# Nanobody substitutions at a strand-and-helix surface of PTPN20

This site on human tyrosine-protein phosphatase non-receptor type 20 (PTPN20) poses a problem of mixed chemistry. A strand offers backbone hydrogen bonds, while neighbouring helices place nonpolar side chains among lysines and arginine. A binder has to cover the nonpolar surface without leaving those charges stripped of water and unpaired.

Target sequence: IMQEFMALELKNLPGEFNSGNQPSNREKNRYRDILPYDSTRVPLGKSKDYINASYIRIVNCGEEYFYIATQGPLLSTIDDFWQMVLENNSNVIAMITREIEGGIIKCYHYWPISLKKPLELKHFRVFLENYQILQYFIIRMFQVVEKSTGTSHSVKQLQFTKWPDHGTPASADSFIKYIRYARKSHLTGPMVVHCSAGIGRTGVFLCVDVVFCAIVKNCSFNIMDIVAQMREQRSGMVQTKEQYHFCYDIVLEV

Starting nanobody (VHH) sequence: QVQLVETGGGLVQPGGSLRLSCTASGFTFSSYRMNWVRQAPGKGLEWLSGISSSGGSTDYEDSVKGRFTISRDNAKNTLYLQMNSLQPDDTAVYFCAKEGSWTLDSYPDYFDSWGQGTQVTVSS

Structure prediction before any mutation:
């Protein structure tokens, strides 16, 4: 396991970060050194505007699993985030962080605060229709209305709230249920998955989701291969050896 | 048929106590994790506490830790919630909820059965 992670760390991947490094886009990045590759970044609109987000396509046993891996939105990027979700027709957002962890802001509160007051965006209005606060995650149902057409889009956000400040969850069972519930909820477009930087916890989610889909279909899988595919499309996916080991730990629990 | 019946709600003064009971039938009660949840007026559903099938492990939402105690009596098919130091913000309908059976190829709702709920009102 550790030799596999070291091999992934030593692999020299070609790719460029020109869009994320442009001076006009610096304020759109939560972390200056965590950027999407130019070739796989998610463009916004006709002008292909910048957001710190990457398309991830993982192939296993002839099946393709499609995601958007992204950072936790900043105050200045909330409009861009919702535009990305809607332009890609995504109906599931998996959020694997609390807004504040250890006194540090990890992600801005990018959704409507209450059932009464919608979030007003430039082209959209986002309503919180209902929510359920469960032991390990929060389910939020949003209705997003496009102002120009009146067309409605339903989006389900699933926020995992029990990832520890240090290491990985002690209860693999809760995270497994979270991932499978997210997969059950998926109907259209890529799943949008984010944590703070969009590479660590996000990478674990993507890896384990693919593995469980493979197990259900009686298909083979290789965790090292899955992580390698992700890293070709967004740099540094599955950030630490503890996170990599956790991918194996979760699968062996099954 | 699975049935869960909550009792013990009522009107209580701030700082008071109530003990909720949930009688279960129609399934092997001792085989399932059980939970208490509540819904305040105009609010979403809120998980409060859970207890393992044997009763050996309990968990609590942070705002109720130290005030609420979950327990179960598997011989009587009954789940309990002892609520102490009640405050007006605890006013809600309280539900007993059975956690669903989970497998990799099954995607149940998080809770697969609920009681009718019992009203708890905390006012001076």
């Amino acid at each position: 396991i550790m030799q596999e992670f070291m091999a992934l760390e030593l692999k020299n991947l070609p790719g460029e970060f020109n869009s994320g490094n442009q001076p006009s886009n610096r304020e759109k990045n939560r972390y200056r050194d965590i950027l999407p590759y130019d070739s796989t970044r998610v463009p916004l609109g006709k002008s292909k505007d910048y957001i710190n987000a990457s398309y991830i396509r993982i192939v296993n046993c002839g099946e393709e699993y499609f995601y958007i891996a992204t950072q936790g939105p900043l105050l200045s990027t909330i409009d861009d985030f919702w535009q990305m979700v809607l332009e890609n027709n995504s109906n599931v957002i998996a959020m694997i962080t609390r807004e504040i962890e250890g006194g540090i802001i990890k992600c801005y509160h990018y959704w409507p605060i209450s059932l009464k007051k919608p979030l007003e965006l430039k082209h959209f209005r986002v309503f919180l229709e209902n929510y359920q606060i469960l032991q390990y995650f929060i389910i939020r149902m949003f209705q997003v209305v496009e102002k120009s057409t009146g067309t409605s889009h339903s989006v389900k956000q699933l926020q995992f709230t029990k990832w520890p400040d240090h290491g990985t969850p002690a209860s693999a069972d809760s995270f497994i249920k979270y991932i499978r519930y997210a997969r059950k909820s998926h109907l259209t477009g890529p799943m949008v998955v984010h944590c703070s930087a969009g590479i660590g916890r996000t990478g674990v989610f993507l890896c384990v989701d693919v593995v469980f889909c493979a197990i259900v279909k009686n298909c083979s899988f290789n965790i090292m291969d899955i992580v390698a595919q992700m890293r070709e499309q967004r740099s540094g996916m599955v950030q630490t050896k503890e996170q990599y080991h956790f991918c194996y730990d979760i699968v062996l629990e099954v | 048929q699975v049935q869960l019946v909550e009792t013990g709600g009522g009107l209580v003064q701030p700082g008071g106590s109530l003990r909720l009971s949930c009688t279960a039938s129609g399934f092997t009660f001792s085989s399932y994790r059980m939970n208490w949840v509540r819904q305040a007026p105009g609010k979403g559903l809120e998980w409060l506490s859970g207890i393992s099938s044997s009763g050996g492990s309990t968990d609590y939402e942070d705002s109720v830790k130290g005030r609420f105690t979950i327990s179960r009596d598997n011989a009587k098919n009954t789940l309990y919630l002892q609520m102490n130091s009640l405050q007006p913000d605890d006013t809600a309908v309280y539900f007993c909820a059975k956690e669903g059976s989970w497998t990799l190829d099954s995607y149940p709702d998080y809770f697969d059965s609920w009681g009718q709920g019992t009203q708890v009102t905390v006012s001076s």

All structures and outcomes here come from computation, not from experiment. Numbering is sequential along each chain and follows no antibody scheme. Each design is built on the current lead, the best sequence so far, and compared with it.

## CDR3 and the helical surface

The first design, W102Q/P108D/F111V, alters the binder's CDR3 loop. Trp102 rests against target Ile176, Lys177 and Arg180, Pro108 grazes target Lys184, and Phe111 contacts target Leu134. Relative to the starting sequence, the combination is predicted to be highly detrimental to binding. No reliable binding geometry emerges, and the design is dropped. Loss of aromatic surface and of proline's rigidity are both plausible causes, but the substitutions cannot be judged separately here.

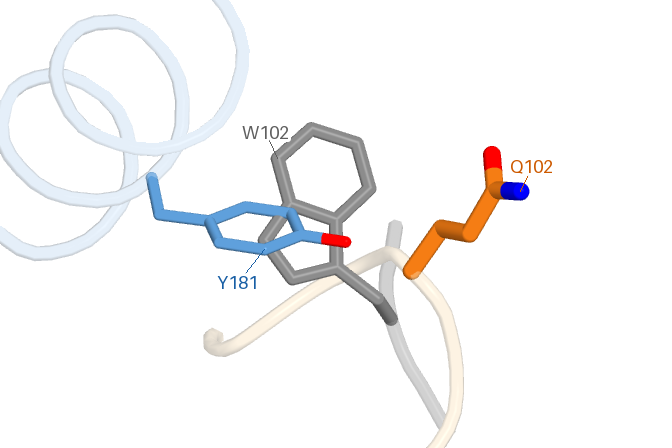
W102Q near target Tyr181, with the old binder laid onto the new pose, the old side chain gray, the new one orange and the target blue. Throughout, dashed lines are the polar contacts of just the one model drawn; only those that persist from model to model count as bonds in the text.

Consider D105Y, at an aspartate lying against target Val216. It tends to leave predicted binding alone and is not kept. Tyr105 touches the same valine, while the backbone hydrogen bonds from binder Leu104 to target Arg180 and from binder Tyr107 to target Lys184 are lost. The ring reaches no new partner, which may explain why it adds little.

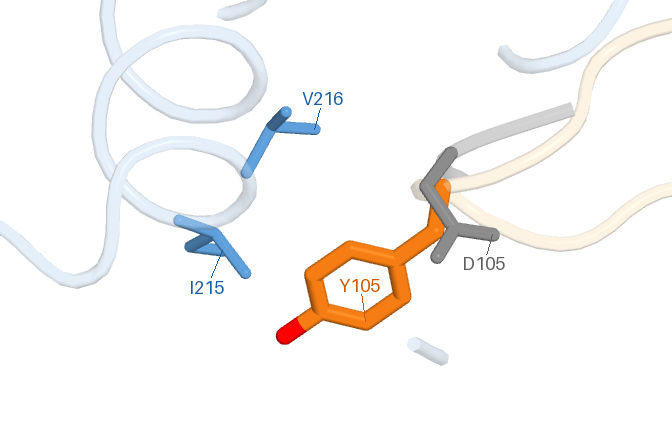
D105Y beside target Ile215 and Val216.

## The framework and CDR1

Q82L replaces a framework glutamine that has no stable contact with the target. For this binder, predicted association is disfavored, so the starting sequence remains the lead. Leu82 makes no stable contact either. Binder Asp109 loses its salt bridge to target Lys184, while new hydrogen bonds join binder Trp102 to target Asp173 and, through backbone, binder Thr103 and Ser106 to target Arg180. The lost salt bridge may matter, but the contacts do not explain how position 82 affects it.

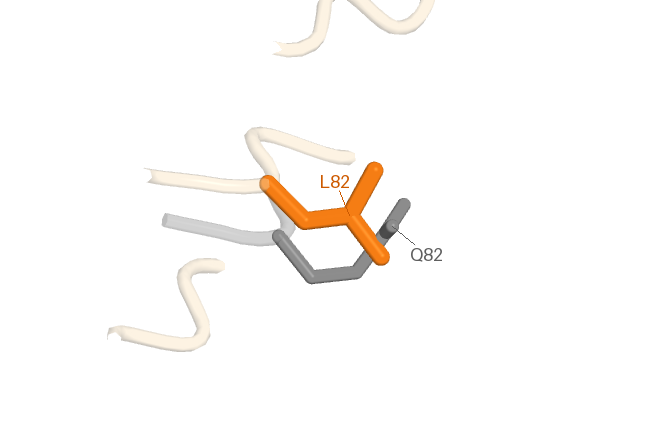
Q82L, with no target residue near enough to draw.

K43E reverses the charge of a framework lysine that only brushes target Tyr131. Relative to the current lead, it is predicted to benefit binding, and it is carried forward. Glu43 hydrogen-bonds to that tyrosine. A carboxylate is a good acceptor, and the bond probably reinforces the adjacent pairing of binder Leu45 and Trp47 with the backbone of the target strand.

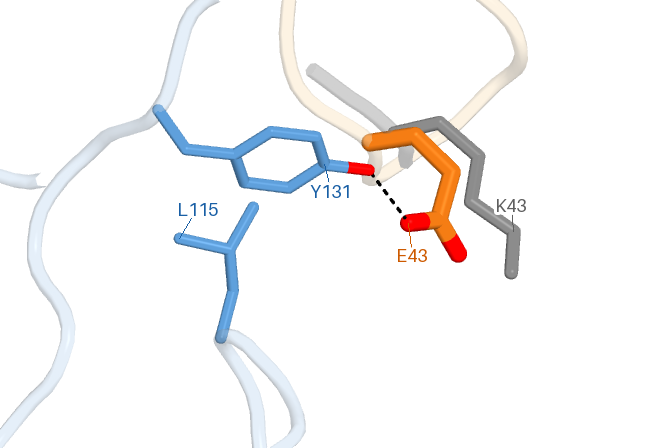
K43E with target Leu115 and Tyr131.

N35S shortens a CDR1 residue that does not steadily touch the target. It tends to leave modelled binding unchanged and is set aside. Ser35 also lacks a steady contact, yet binder Arg33 and Asp59 lose their respective hydrogen bond and packing with target Gln135, and binder Glu99 loses its salt bridge to target Lys177. These interactions may contribute little net stability, as is common where water competes for polar groups.

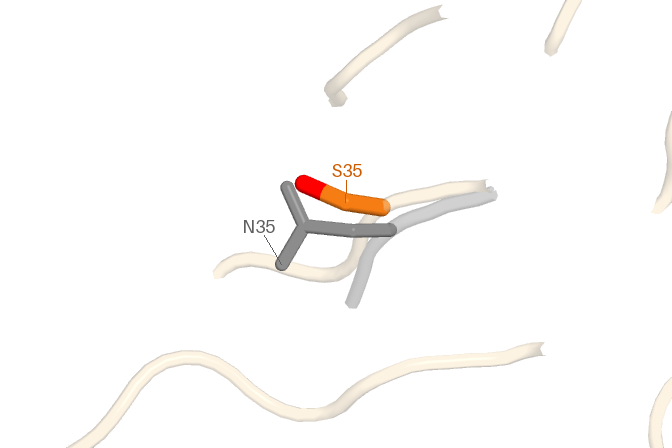
N35S, with no target residue within drawing range.

## Around target Lys184 and the strand edge

Y107E replaces a CDR3 tyrosine that lies along target Lys184 and forms a backbone hydrogen bond to it. Computed association is disfavored relative to the current lead, and the substitution is dropped. Glu107 forms a salt bridge with that lysine, and binder Pro108 settles against target Arg180 and Lys184. However, binder Leu104 loses its backbone bond to target Arg180, and binder Asp59 and Asp105 lose their packing with target Gln135 and Val216, respectively. The charge pair apparently cannot repay the lost contacts and the cost of desolvating a carboxylate.

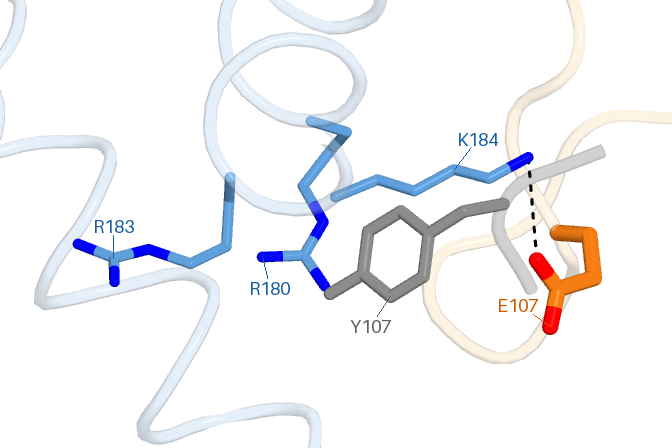
Y107E among target Arg180, Arg183 and Lys184.

L45R/A75V/Y107I changes the same tyrosine along with two framework residues. Leu45 pairs backbone to backbone with target Tyr131 and Ile133 and leans on target Gln132, whereas Ala75 has no stable contact. The combination is expected to benefit binding and becomes the current lead, retaining K43E. Arg45 preserves the backbone pairing but not the side contact, and Val75 finds no partner. Ile107 keeps both interactions with target Lys184 and also packs against target Arg180. An aliphatic group may suit the methylene stems of these basic residues, although no single substitution can be credited.

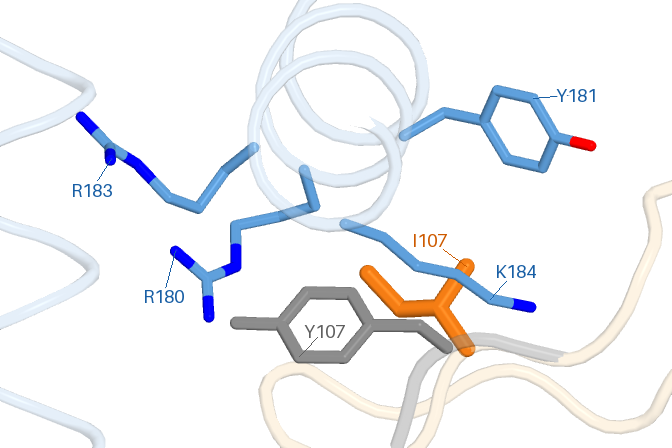
Y107I with target Arg180, Tyr181, Arg183 and Lys184.

Consider I107L, which moves the branch point of the side chain now touching target Arg180 and Lys184. It tends to leave predicted binding alone and is not adopted. Leu107 keeps those contacts and reaches target Tyr181, which also gains backbone hydrogen bonds from binder Pro108 and Tyr110 and packing from the latter. Pro108 gives up its backbone bond to target Lys184. The loop seems to exchange one arrangement for another of similar value.

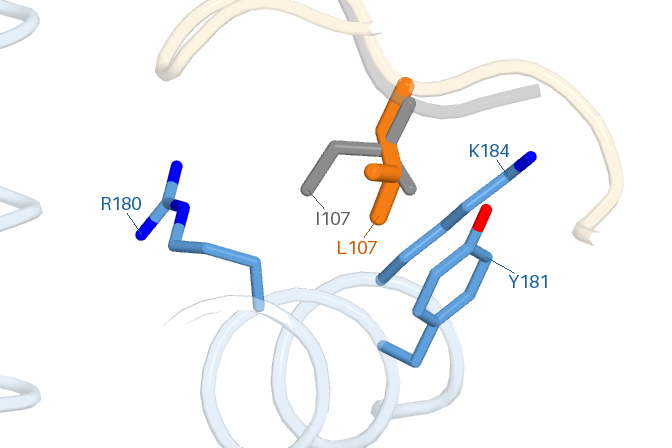
I107L against target Arg180, Tyr181 and Lys184.

## CDR3 near target Val216 and Leu134

D105Y is next made in the current lead, where Asp105 still contacts target Val216. Predicted association is on par with the lead, which stays unchanged. Tyr105 keeps the valine contact, and target Tyr181 gains packing from binder Ile107 and Tyr110 and a backbone bond from binder Pro108. Again, added contact with this target tyrosine appears to bring little.

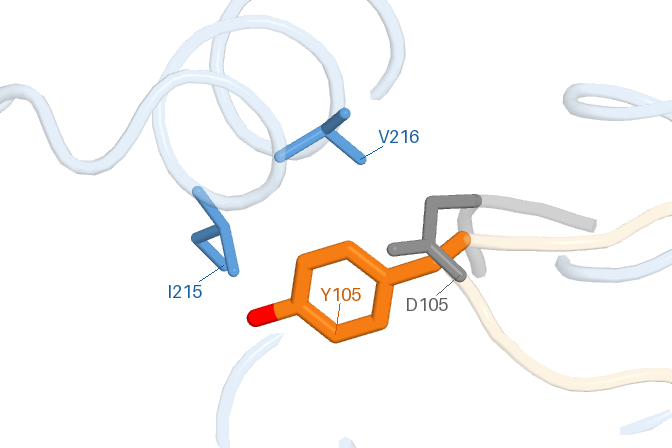
D105Y next to target Ile215 and Val216.

F111M replaces the aromatic ring that rests on target Leu134. It is predicted to be detrimental to binding and is discarded. Met111 holds no steady contact, binder Trp102 parts from target Ile176, and binder Leu104 from target Phe212 and Ile215. In exchange, binder Asp105 and Ser106 make backbone bonds to target Lys184, and binder Pro108 meets target Tyr181. The rigid ring probably braces CDR3 over the nonpolar surface in a way that flexible methionine cannot.

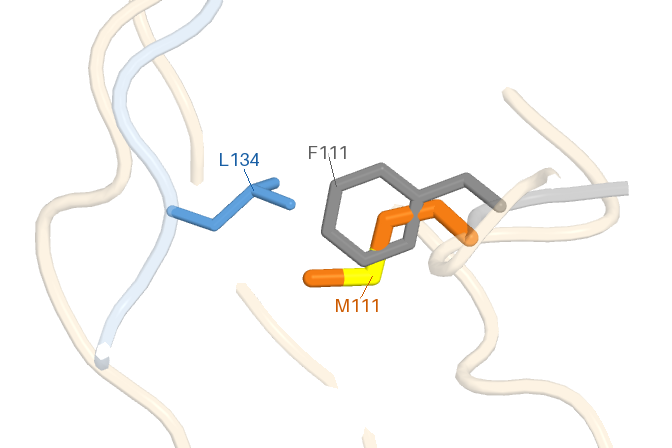
F111M beside target Leu134.

S71A/D105Y alters a framework serine without stable target contact, together with the aspartate on target Val216. The pair tends to improve predicted binding slightly, and both are carried forward. Ala71 has no steady partner, Tyr105 stays on the valine, and binder Ile107 gains contact with target Tyr181. Because D105Y alone is neutral in the same background, the small gain may involve S71A or the combination, but the contacts do not explain it.

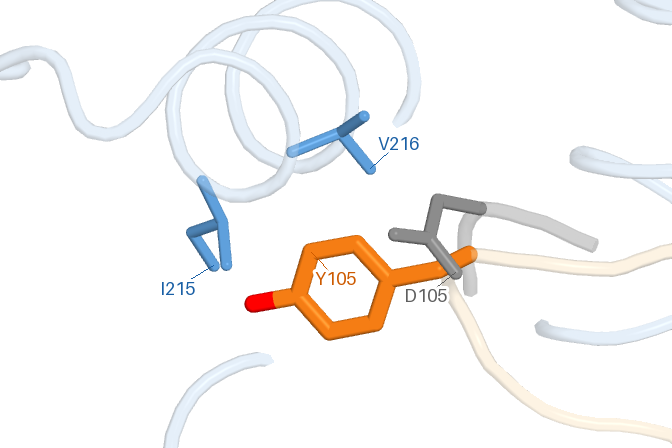
D105Y, from the S71A/D105Y design, with target Ile215 and Val216.

## CDR3 beside target Tyr181

In Q87K/G100A/I107L, neither framework Gln87 nor CDR3 Gly100 has a stable contact, while Ile107 lies against target Arg180, Tyr181 and Lys184, with a backbone bond to the lysine. Modelled association matches that of the current lead, and the design is not kept. Lys87 and Ala100 remain unengaged, Leu107 reproduces the isoleucine's contacts, and binder Tyr110 adds a backbone bond to target Tyr181. The interface probably changes too little to matter.

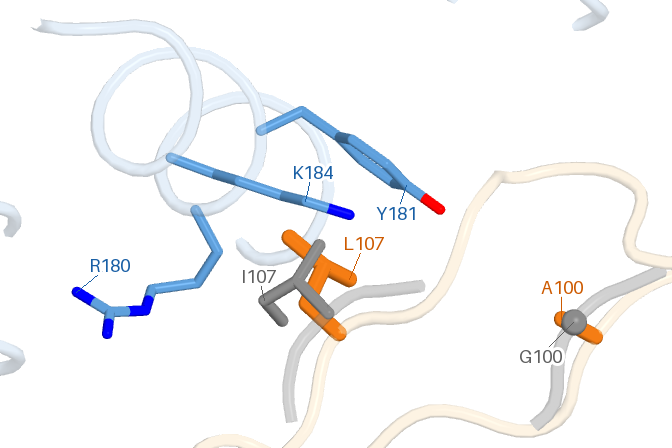
I107L and G100A with target Arg180, Tyr181 and Lys184.

I107L alone replaces the same isoleucine, with the same partners. It is predicted to be neutral for binding, so Ile107 stays. Leucine again preserves the contacts, and the backbone bond from binder Tyr110 to target Tyr181 reappears. The two isomers seem interchangeable here.

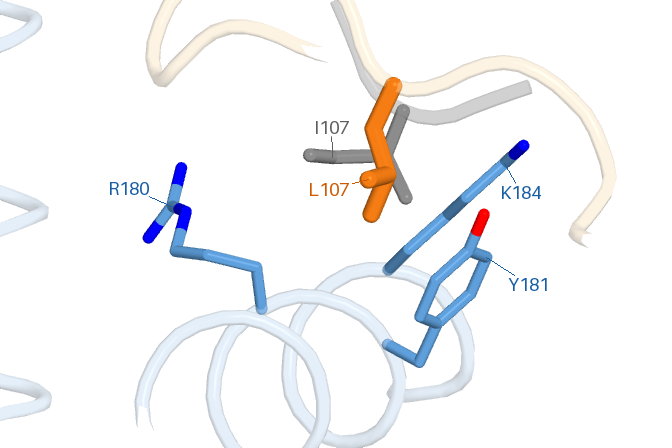
I107L alongside target Arg180, Tyr181 and Lys184.

Consider D109E, which lengthens the acidic side chain salt-bridged to target Lys184. It tends to leave computed binding as it is and is not adopted. Glu109 keeps the salt bridge and adds a hydrogen bond to target Tyr181, a gain perhaps offset by its greater flexibility.

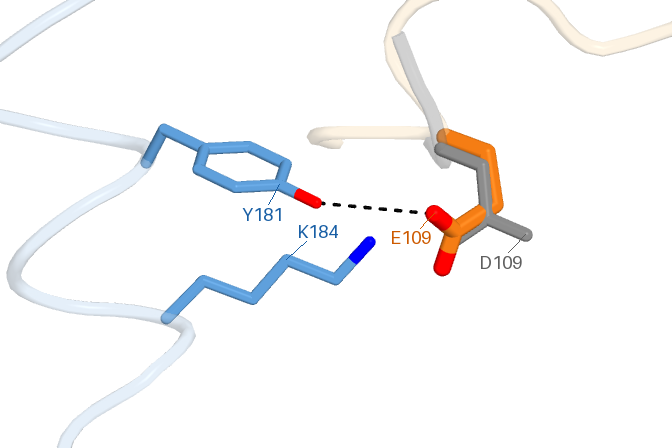
D109E with target Tyr181 and Lys184.

## The whole interface

The best design overall carries K43E/L45R/S71A/A75V/D105Y/Y107I. Its interface is modelled with confidence, and its predicted binding is far better than that of the starting nanobody.

Final sequence: QVQLVETGGGLVQPGGSLRLSCTASGFTFSSYRMNWVRQAPGEGREWLSGISSSGGSTDYEDSVKGRFTIARDNVKNTLYLQMNSLQPDDTAVYFCAKEGSWTLYSIPDYFDSWGQGTQVTVSS

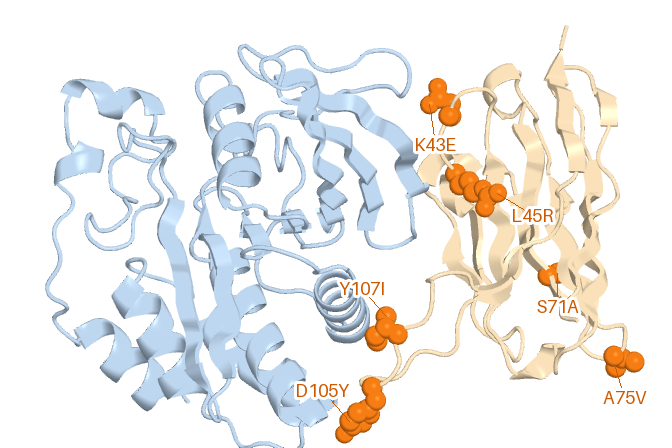
The final complex, with the target pale blue, the binder pale orange and side chains that differ from the start as orange spheres.

Along the strand, the predictions favor backbone pairing through binder positions 45 and 47, which persists with leucine or arginine at 45, and an acceptor such as Glu43 for target Tyr131. In CDR3 they favor retaining large nonpolar residues: Trp102 on target Ile176 and Lys177, Leu104 among target Phe212, Ile215, Val216 and Val254, and Tyr110 and Phe111 on target Leu134. Of these, only Phe111 is tested alone, so the case for the others rests mainly on their contacts.

Beside target Lys184, the predictions favor isoleucine or leucine at binder position 107 and accept either acidic residue at 109, while 105 tolerates aspartate or tyrosine. They argue against glutamate at 107, methionine at 111, leucine at 82 and the combination W102Q/P108D/F111V. Extra polar bonds on the helical surface are not by themselves expected to improve binding, least of all when nonpolar packing is lost in exchange.